# Minibinder substitutions against an HTH cro/C1-type domain-containing protein

The target was an HTH cro/C1-type domain-containing protein.

Target sequence: MTMSQTLTAGDPERARVMTMAVMRAAEKLGLSGKDLATILGVSEPTVSRMRKNEFRLEEGSKAFELGALFVRLFRSLDAITGGDSKVAHAWLRNENRALGGRPLDQIKTITGLTHGLAYLDSRRAPL

Starting binder: MSAKKDLRVLYELMVKLGDWDEEDWIFLIELVLEDDYGEEDRERIRRGILKILRSDDPEAAFDEIEEDLDNN

Computed backbone of the complex, before any changes:
């Protein structure tokens, strides 16, 4: 089976699952709709539609790729904070010199999002 | 959605997102399945994904796990 060719067509279920993961991660991190919209490069009304299951992050779109990176960042942060949402929430909002500012502000660009992910991954890689 | 369908969707995402490690997949599974399934079904899905990730022949592993879920 040629999985890559079979998977090139957008499957609404894969979009639904990624969208669900993104929305749940954002909720656990206490992100506003505005924060999430900026991170994903979509409008706030689009985030509202995502929350209502009226919009899905389509495979191959920039927003889907950013969503995948965001979920992975949440995973790394969750691991470092021991699953404590208050600690994760604070980490995002406190100045971090390695990232050049507040992580929440830094991850609003693709460069900052990838840098934040790499930073968090390096913090747990020796484990 | 049935456990079989969710397993297929998660497997297809593994193929698309290729650079995720086992910890990322376990986390994604837990995030997606949260309260949607009973503990037994979540555990079956988790085990299936890990078996596929650790297999030298993921397609064969997927087919075997999918067949096993159909019989339960």
């Amino acid at each position: 089976m040629t999985m890559s060719q079979t998977l090139t067509a957008g499957d609404p279920e894969r979009a639904r699952v990624m969208t669900m993961a993104v929305m749940r991660a954002a909720e656990k991190l206490g992100l506003s709709g505005k924060d999430l919209a900026t991170i994903l490069g979509v409008s706030e009304p689009t985030v509202s539609r995502m929350r209502k299951n009226e919009f899905r992050l389509e495979e191959g779109s920039k927003a889907f790729e950013l969503g995948a990176l965001f979920v992975r960042l949440f995973r790394s942060l969750d691991a470092i904070t021991g699953g404590d949402s208050k600690v994760a929430h604070a980490w995002l909002r406190n100045e971090n010199r390695a990232l050049g500012g507040r992580p929440l502000d830094q991850i609003k660009t693709i460069t900052g999002l990838t840098h934040g992910l790499a930073y968090l991954d390096s913090r747990r890689a020796p484990l | 959605m049935s456990a079989k369908k969710d397993l297929r969707v998660l497997y297809e995402l593994m193929v698309k997102l290729g650079d995720w490690d086992e910890e990322d997949w376990i986390f994604l599974i837990e995030l997606v399945l949260e309260d949607d399934y009973g503990e037994e079904d979540r555990e079956r899905i988790r085990r299936g994904i890990l078996k596929i990730l650790r297999s030298d022949d993921p397609e064969a592993a997927f087919d075997e796990i999918e067949e096993d879920l159909d019989n339960n």

Nothing was tested in the laboratory, and all structures and effects on binding are computed predictions.

## Helix 1, helix 2 and the loop between them

Round 1 introduced Val15Leu into helix 1 of the binder. The variant was predicted to engage the target about as tightly as the parent, meaning the best design so far, here the starting binder. Val15 had no consistent contact with the target, and the longer leucine only grazed target Leu7, apparently too little to matter. Valine was kept.

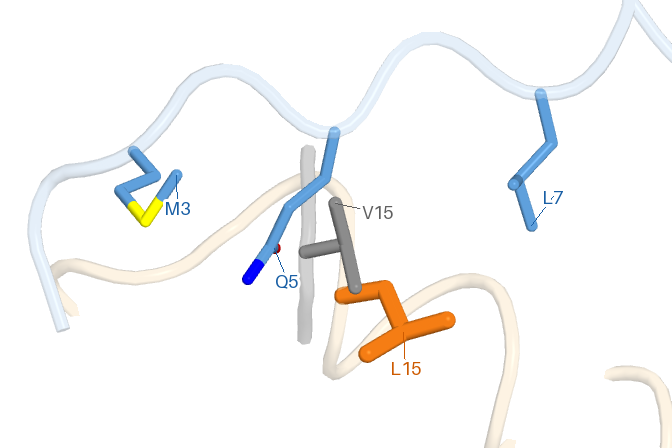
Val15Leu near target Met3, Gln5 and Leu7, with the old side chain gray, the new one orange and target residues blue. Dashes in these pictures mark polar contacts in a single prediction; the discussion ignores those that don't recur across predictions.

In round 2, the Phe27Ile variant appeared in the model to bind more strongly than the parent. In helix 2, Phe27 had rested against target Phe74, Arg75 and Asp78, and isoleucine gave up only the Asp78 contact. Meanwhile, binder Trp20 reached target Met18, and binder Leu31 reached target Ala25 and Phe74. The smaller hydrophobic side chain may have let its neighbours settle closer to the target. Phe27Ile was carried forward.

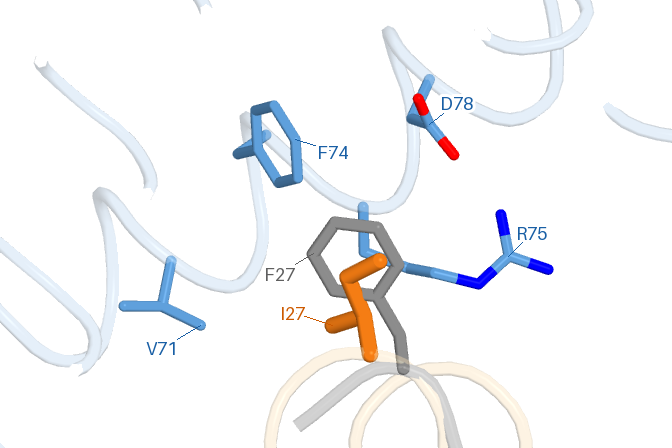
Phe27Ile with target Val71, Phe74, Arg75 and Asp78.

With Gly18Pro in round 3, the binder was predicted to hold the target more firmly. Neither residue at this loop position made a lasting target contact, but binder Val32 gained packing against target Met20 and Ala21. Proline restricts the backbone far more than glycine does, so it may have steadied the loop and the placement of helix 2. This variant became the parent.

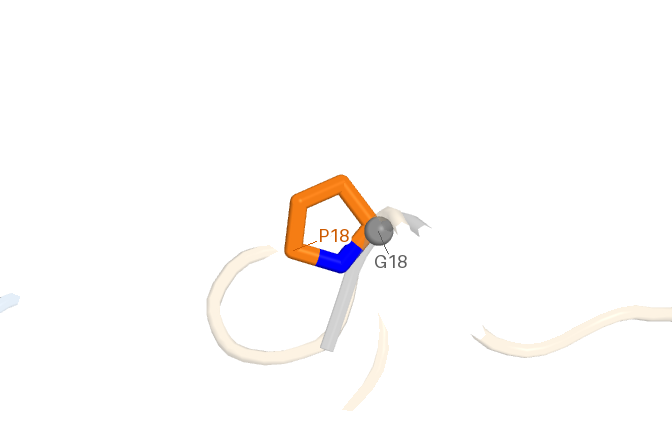
Gly18Pro, with no target residue close enough to be shown.

Round 4 tested Trp20Asp in the same loop, which was computed to be highly detrimental to binding. The tryptophan had lain against target Met18, Ala68, Val71 and Arg72, whereas the variant could not be placed reliably on the target. Aspartate could in principle pair with an arginine, but it probably left this largely nonpolar patch uncovered and brought a charge into it. Trp20 stayed.

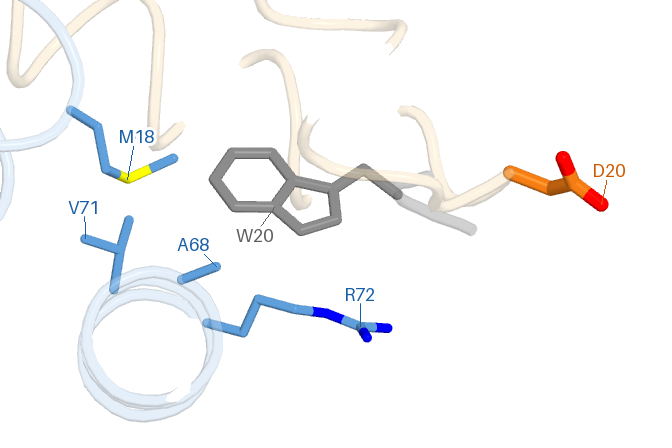
Trp20Asp, overlaid on the parent's pose, with target Met18, Ala68, Val71 and Arg72.

The binder bearing Glu23Gln, from round 5, was expected to engage the target as tightly as the parent. Glu23, in helix 2, had formed a salt bridge with target Arg75 in the starting design, but in this parent it simply leaned against that residue. Glutamine did the same, suggesting that the charge was dispensable. The substitution was not adopted.

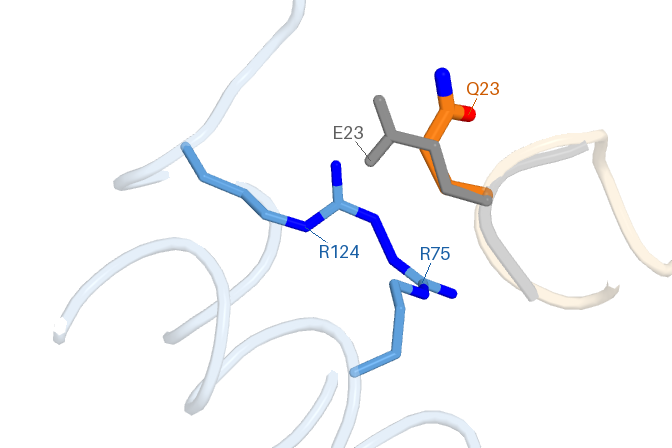
Glu23Gln beside target Arg75 and Arg124.

## Helix 3, outside the contact surface

The Arg44Gln variant of round 6 seemed, by prediction, to bind about as strongly as the parent. Neither side chain at this helix 3 position made steady contact with the target, so removing the positive charge had no evident bearing on the interface. The parent was unchanged.

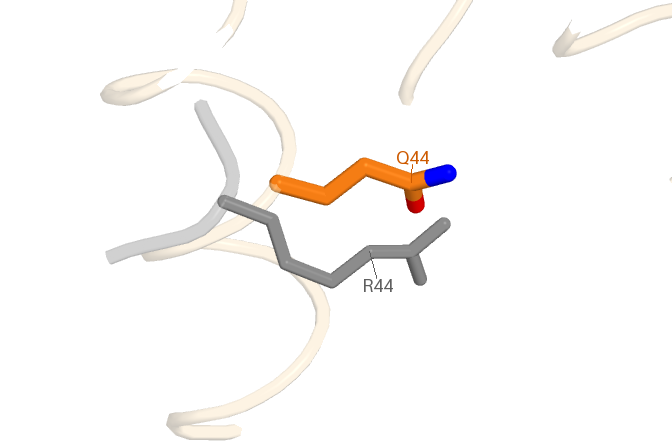
Arg44Gln, with no target residue within drawing range.

## The surface around target Val17

Round 7 combined Lys5Ser, Val9Gln, Leu13Gln and Lys16Trp in helix 1, and the modelled binder held the target far less firmly. In the parent, Val9 and Leu13 covered target Arg14 and Val17, with Val9 also meeting target Glu13. Binder Lys5 only brushed target Glu13, and binder Lys16 did likewise with target Arg14 and Glu59. No dependable binding arrangement emerged for the variant. Making the hydrophobic face of the helix polar was a plausible cause, although this round could not separate the substitutions. All were discarded.

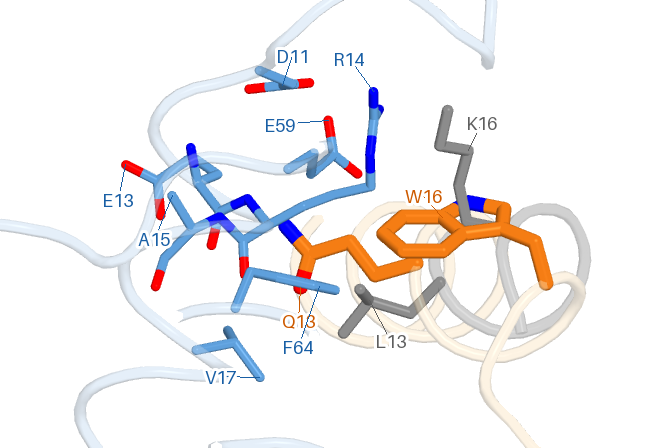
Lys16Trp and Leu13Gln, overlaid on the parent's pose, near target Glu13, Arg14, Val17, Glu59 and Phe64.

In round 8, Val32Asp in helix 2 was predicted to be severely detrimental to binding. Val32 had nestled against target Val17, Met20 and Ala21 while its backbone hydrogen-bonded to target Arg24. With aspartate, the binder's position on the target became uncertain. A carboxylate among these nonpolar side chains would lose water without gaining a partner, which likely explained the result. Valine remained.

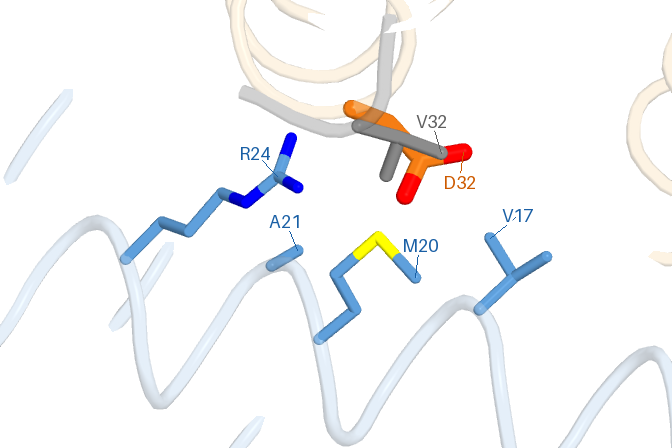
Val32Asp, overlaid on the parent's pose, with target Val17, Met20, Ala21 and Arg24.

Round 9 tried Val32Glu, and this binder was computed to engage the target much less tightly than the parent. Again no trustworthy complex was obtained in place of the valine's hydrophobic fit. The longer acid fared no better than aspartate despite the nearby target Arg24, which pointed to charge in a nonpolar site, more than reach, as the problem. It too was rejected.

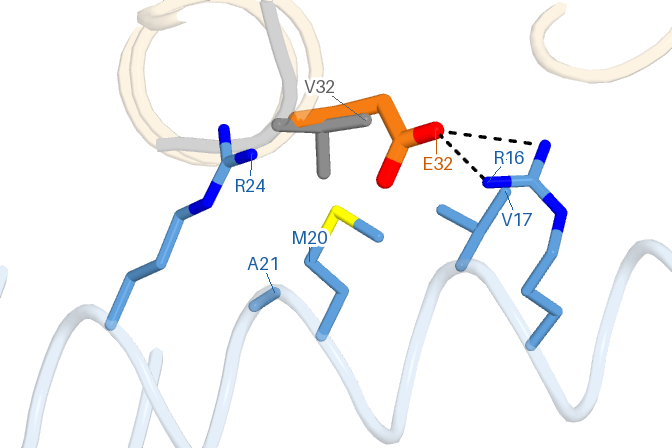
Val32Glu with target Arg16, Val17, Met20, Ala21 and Arg24.

## Around target Arg14, Arg72 and Arg75

The round 10 variant, Asp19Ala, appeared in the model to bind about as strongly as the parent. Aspartate at this loop position had only a glancing contact with target Arg72, as did alanine. The acid evidently contributed little despite its positively charged neighbour. The parent kept Asp19 in this round.

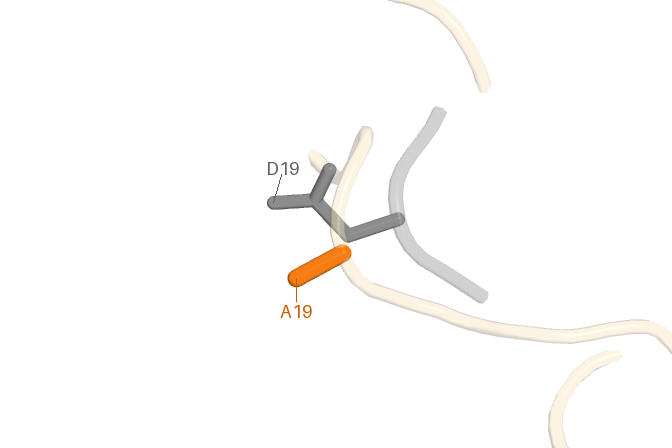
Asp19Ala, with no target residue near enough to be drawn.

With Glu23Asn in round 11, the binder was expected to hold the target just as firmly. Asparagine, though shorter and uncharged, preserved the glutamate's contact with target Arg75. Together with the glutamine result, this suggested that neither charge nor exact length mattered much here. Glu23 was retained.

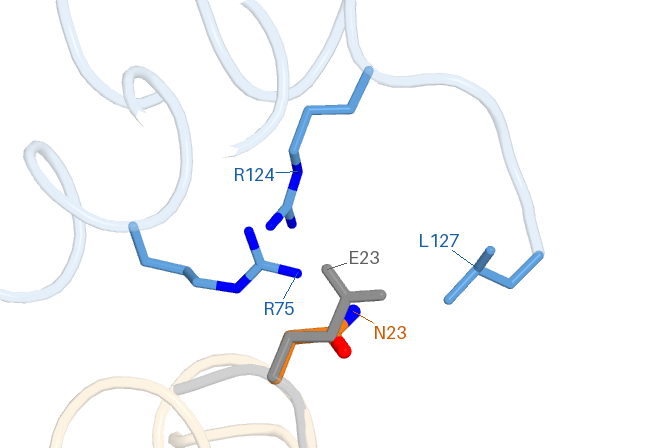
Glu23Asn near target Arg75, Arg124 and Leu127.

Glu12Lys, tested in helix 1 in round 12, was predicted to be strongly detrimental to binding. Glu12 had both lain along target Arg14 and formed a salt bridge with it. Lysine still touched the arginine but could not form the bridge, and binder Val9 lost its own contact with that residue. Turning an attraction into a repulsion probably accounted for the large effect. The substitution was dropped.

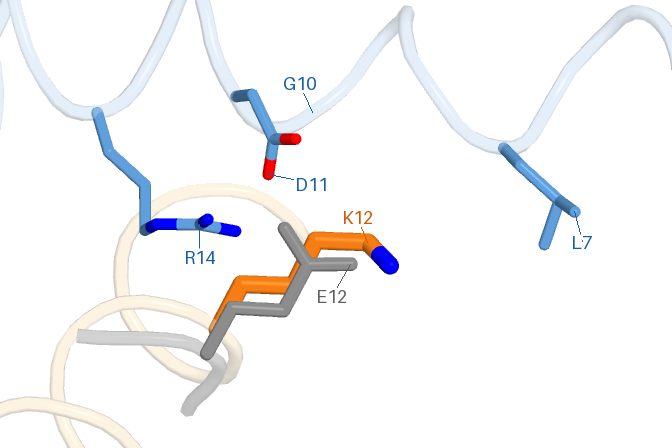
Glu12Lys with target Leu7, Gly10, Asp11 and Arg14.

In round 13, the binder bearing Glu12Leu was modelled as engaging the target less tightly than the parent. Leucine kept the contact with target Arg14 and added one with target Leu7, but the salt bridge was gone. The extra packing apparently did not make up for it. The loss was milder than with lysine, consistent with a site that preferred a negative side chain to a neutral one, and a neutral to a positive one. Glu12 stayed.

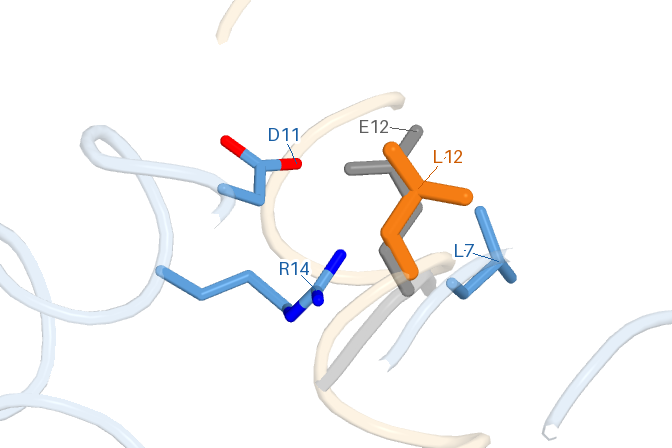
Glu12Leu with target Leu7, Asp11 and Arg14.

Round 14 combined Asp19Ala and Asp21Glu in the loop, Leu33Phe in helix 2 and Glu67Ala in helix 4. By prediction, this variant bound more strongly than the parent. The slight contact of binder residue 19 with target Arg72 became a backbone hydrogen bond. Glu21 skimmed target Arg75 and Arg124, as the aspartate had, and now Arg72 as well. Phe33 lost the leucine's marginal contact with target Arg24, and position 67 remained clear of the target.

Elsewhere, binder Leu28 gained packing against target Val17 and Ala21, perhaps reflecting a closer seating of helix 2. No single substitution could be credited, and Asp19Ala had been neutral on its own. The whole set passed into the new parent.

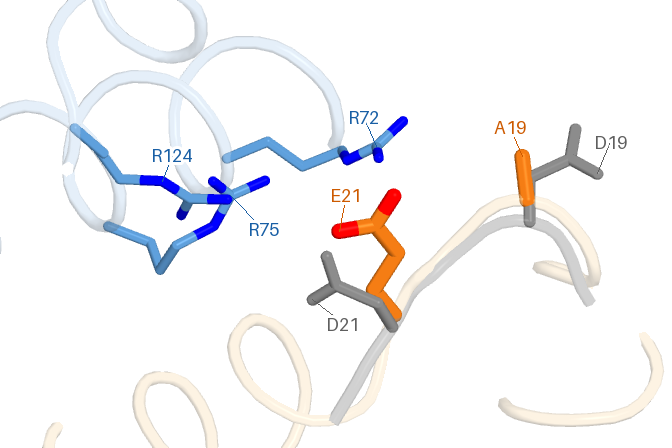
Asp21Glu and Asp19Ala near target Arg72, Arg75 and Arg124.

With Asp24Ile in round 15, the binder's predicted hold on the target was far weaker. Asp24, in helix 2, had sat against target Arg72 and formed salt bridges with both it and target Arg75. The isoleucine variant yielded no credible bound structure. A hydrocarbon side chain cannot balance those positive charges, which was the likely reason. Aspartate was kept.

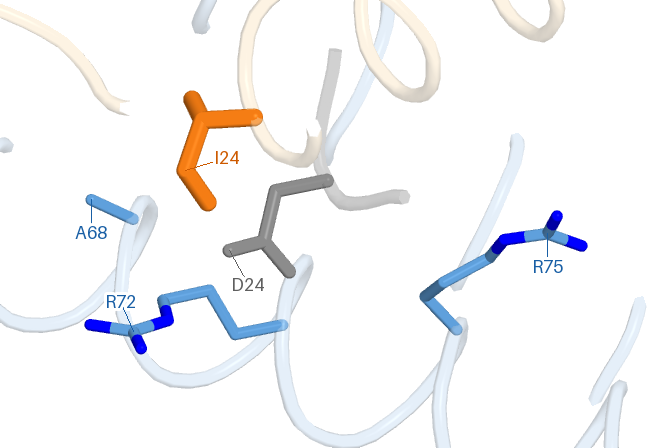
Asp24Ile with target Ala68, Arg72 and Arg75.

In round 16, Asp24Gln was likewise computed to be very detrimental to binding, and the variant had no well-defined placement. Glutamine can hydrogen-bond to arginine, but it is longer than aspartate and uncharged. Since neither a polar nor a nonpolar replacement served, the salt bridges to target Arg72 and Arg75 seemed to be what this position supplied. The parent stood.

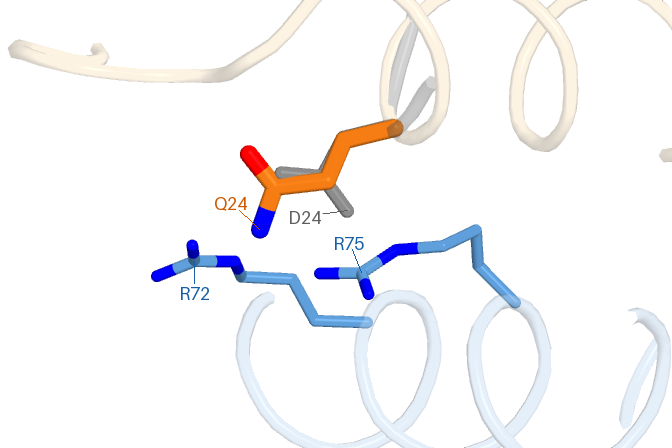
Asp24Gln, overlaid on the parent's pose, with target Arg72 and Arg75.

Round 17 revisited Glu23Gln in the updated parent, and the variant was predicted to engage the target equally tightly. Glutamine again maintained the contact with target Arg75. The backbone hydrogen bond from binder Ala19 to target Arg72 disappeared without an evident penalty, suggesting that this bond was not essential. The substitution was not carried forward.

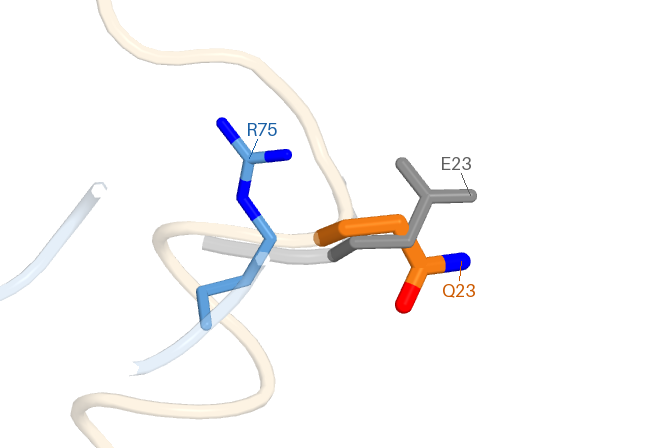
Glu23Gln beside target Arg75.

## The packing faces of helices 1 and 2

The round 18 variant, carrying Leu13Ile, Asp24Trp, Ile27His and Leu31Met, appeared in the model to bind far less strongly than the parent. Each substitution altered an established contact. Leu13 had met target Arg14 and Val17, Asp24 had paired with target Arg72 and Arg75, and Ile27 had rested on target Phe74 and Arg75. Leu31 had fitted among target Ala21, Arg24, Ala25, Lys28 and Phe74, with a backbone hydrogen bond to that arginine.

The variant could not be positioned with confidence. Given rounds 15 and 16, losing binder Asp24 might have been enough, so the effects of the other substitutions remained unknown. None was kept.

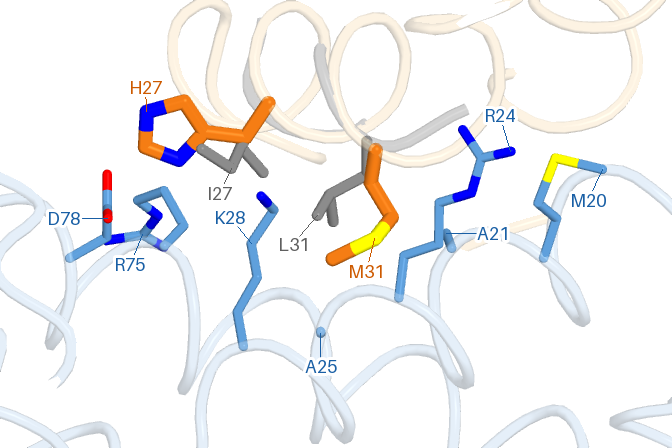
Leu31Met and Ile27His, overlaid on the parent's pose, near target Ala21, Arg24, Ala25, Lys28, Arg75 and Asp78.

With Leu13Gln alone in round 19, the binder was predicted to hold the target much less firmly. The leucine had packed against target Arg14 and Val17, and the glutamine variant lacked a reliable binding mode. An amide of similar size was presumably too polar for this spot. This substitution could therefore have sufficed for the loss in round 7, though that did not show its companions to be harmless. Leu13 was retained.

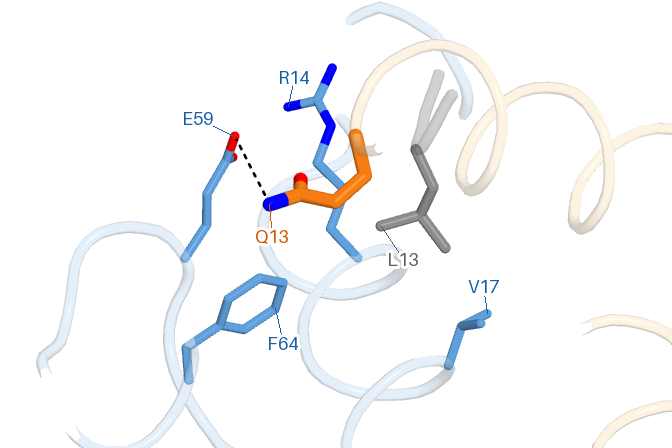
Leu13Gln with target Arg14, Val17, Glu59 and Phe64.

## The complex as a whole

The best design overall came from round 14 and carried Gly18Pro, Asp19Ala, Asp21Glu, Phe27Ile, Leu33Phe and Glu67Ala. It was predicted to bind far better than the starting binder, and its interface was modelled with confidence.

Final binder: MSAKKDLRVLYELMVKLPAWEEEDWIILIELVFEDDYGEEDRERIRRGILKILRSDDPEAAFDEIEADLDNN

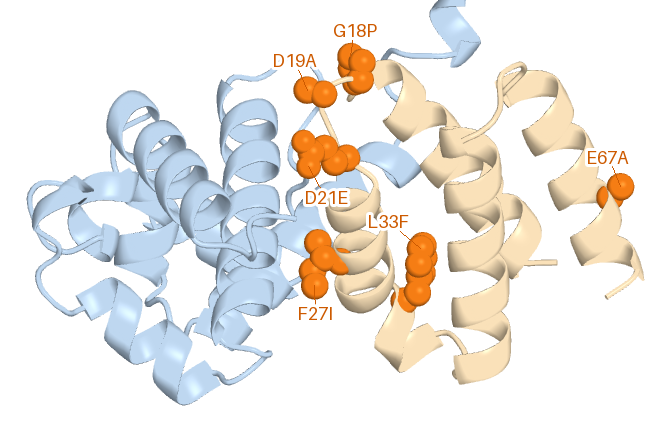
The final complex, with the target pale blue, the binder pale orange and side chains that differ from the start as orange spheres.

## What the target wants from a binder

The predictions favored hydrophobic contacts flanked by acids paired with target arginines. They supported a large nonpolar side chain such as binder Trp20 over target Met18, Ala68 and Val71, and aliphatic ones such as binder Leu13 and Val32 around target Val17. At binder position 27, isoleucine suited target Phe74 and Arg75 better than phenylalanine did. Binder Val9, Leu28 and Leu31 extended this hydrophobic surface, although none was varied alone.

The charges that mattered in the models were binder Glu12, facing target Arg14, and binder Asp24, facing target Arg72 and Arg75. Being near an arginine did not by itself make an acid important, since binder positions 19 and 23 accepted neutral residues. Positions 15 and 44 also tolerated the changes tried, and proline was preferred to glycine at loop position 18 despite making no steady target contact.

The predictions argued against acids at binder positions 20 and 32, a polar side chain at 13, and loss of the negative charge at 12 or 24, with charge reversal at 12 especially costly.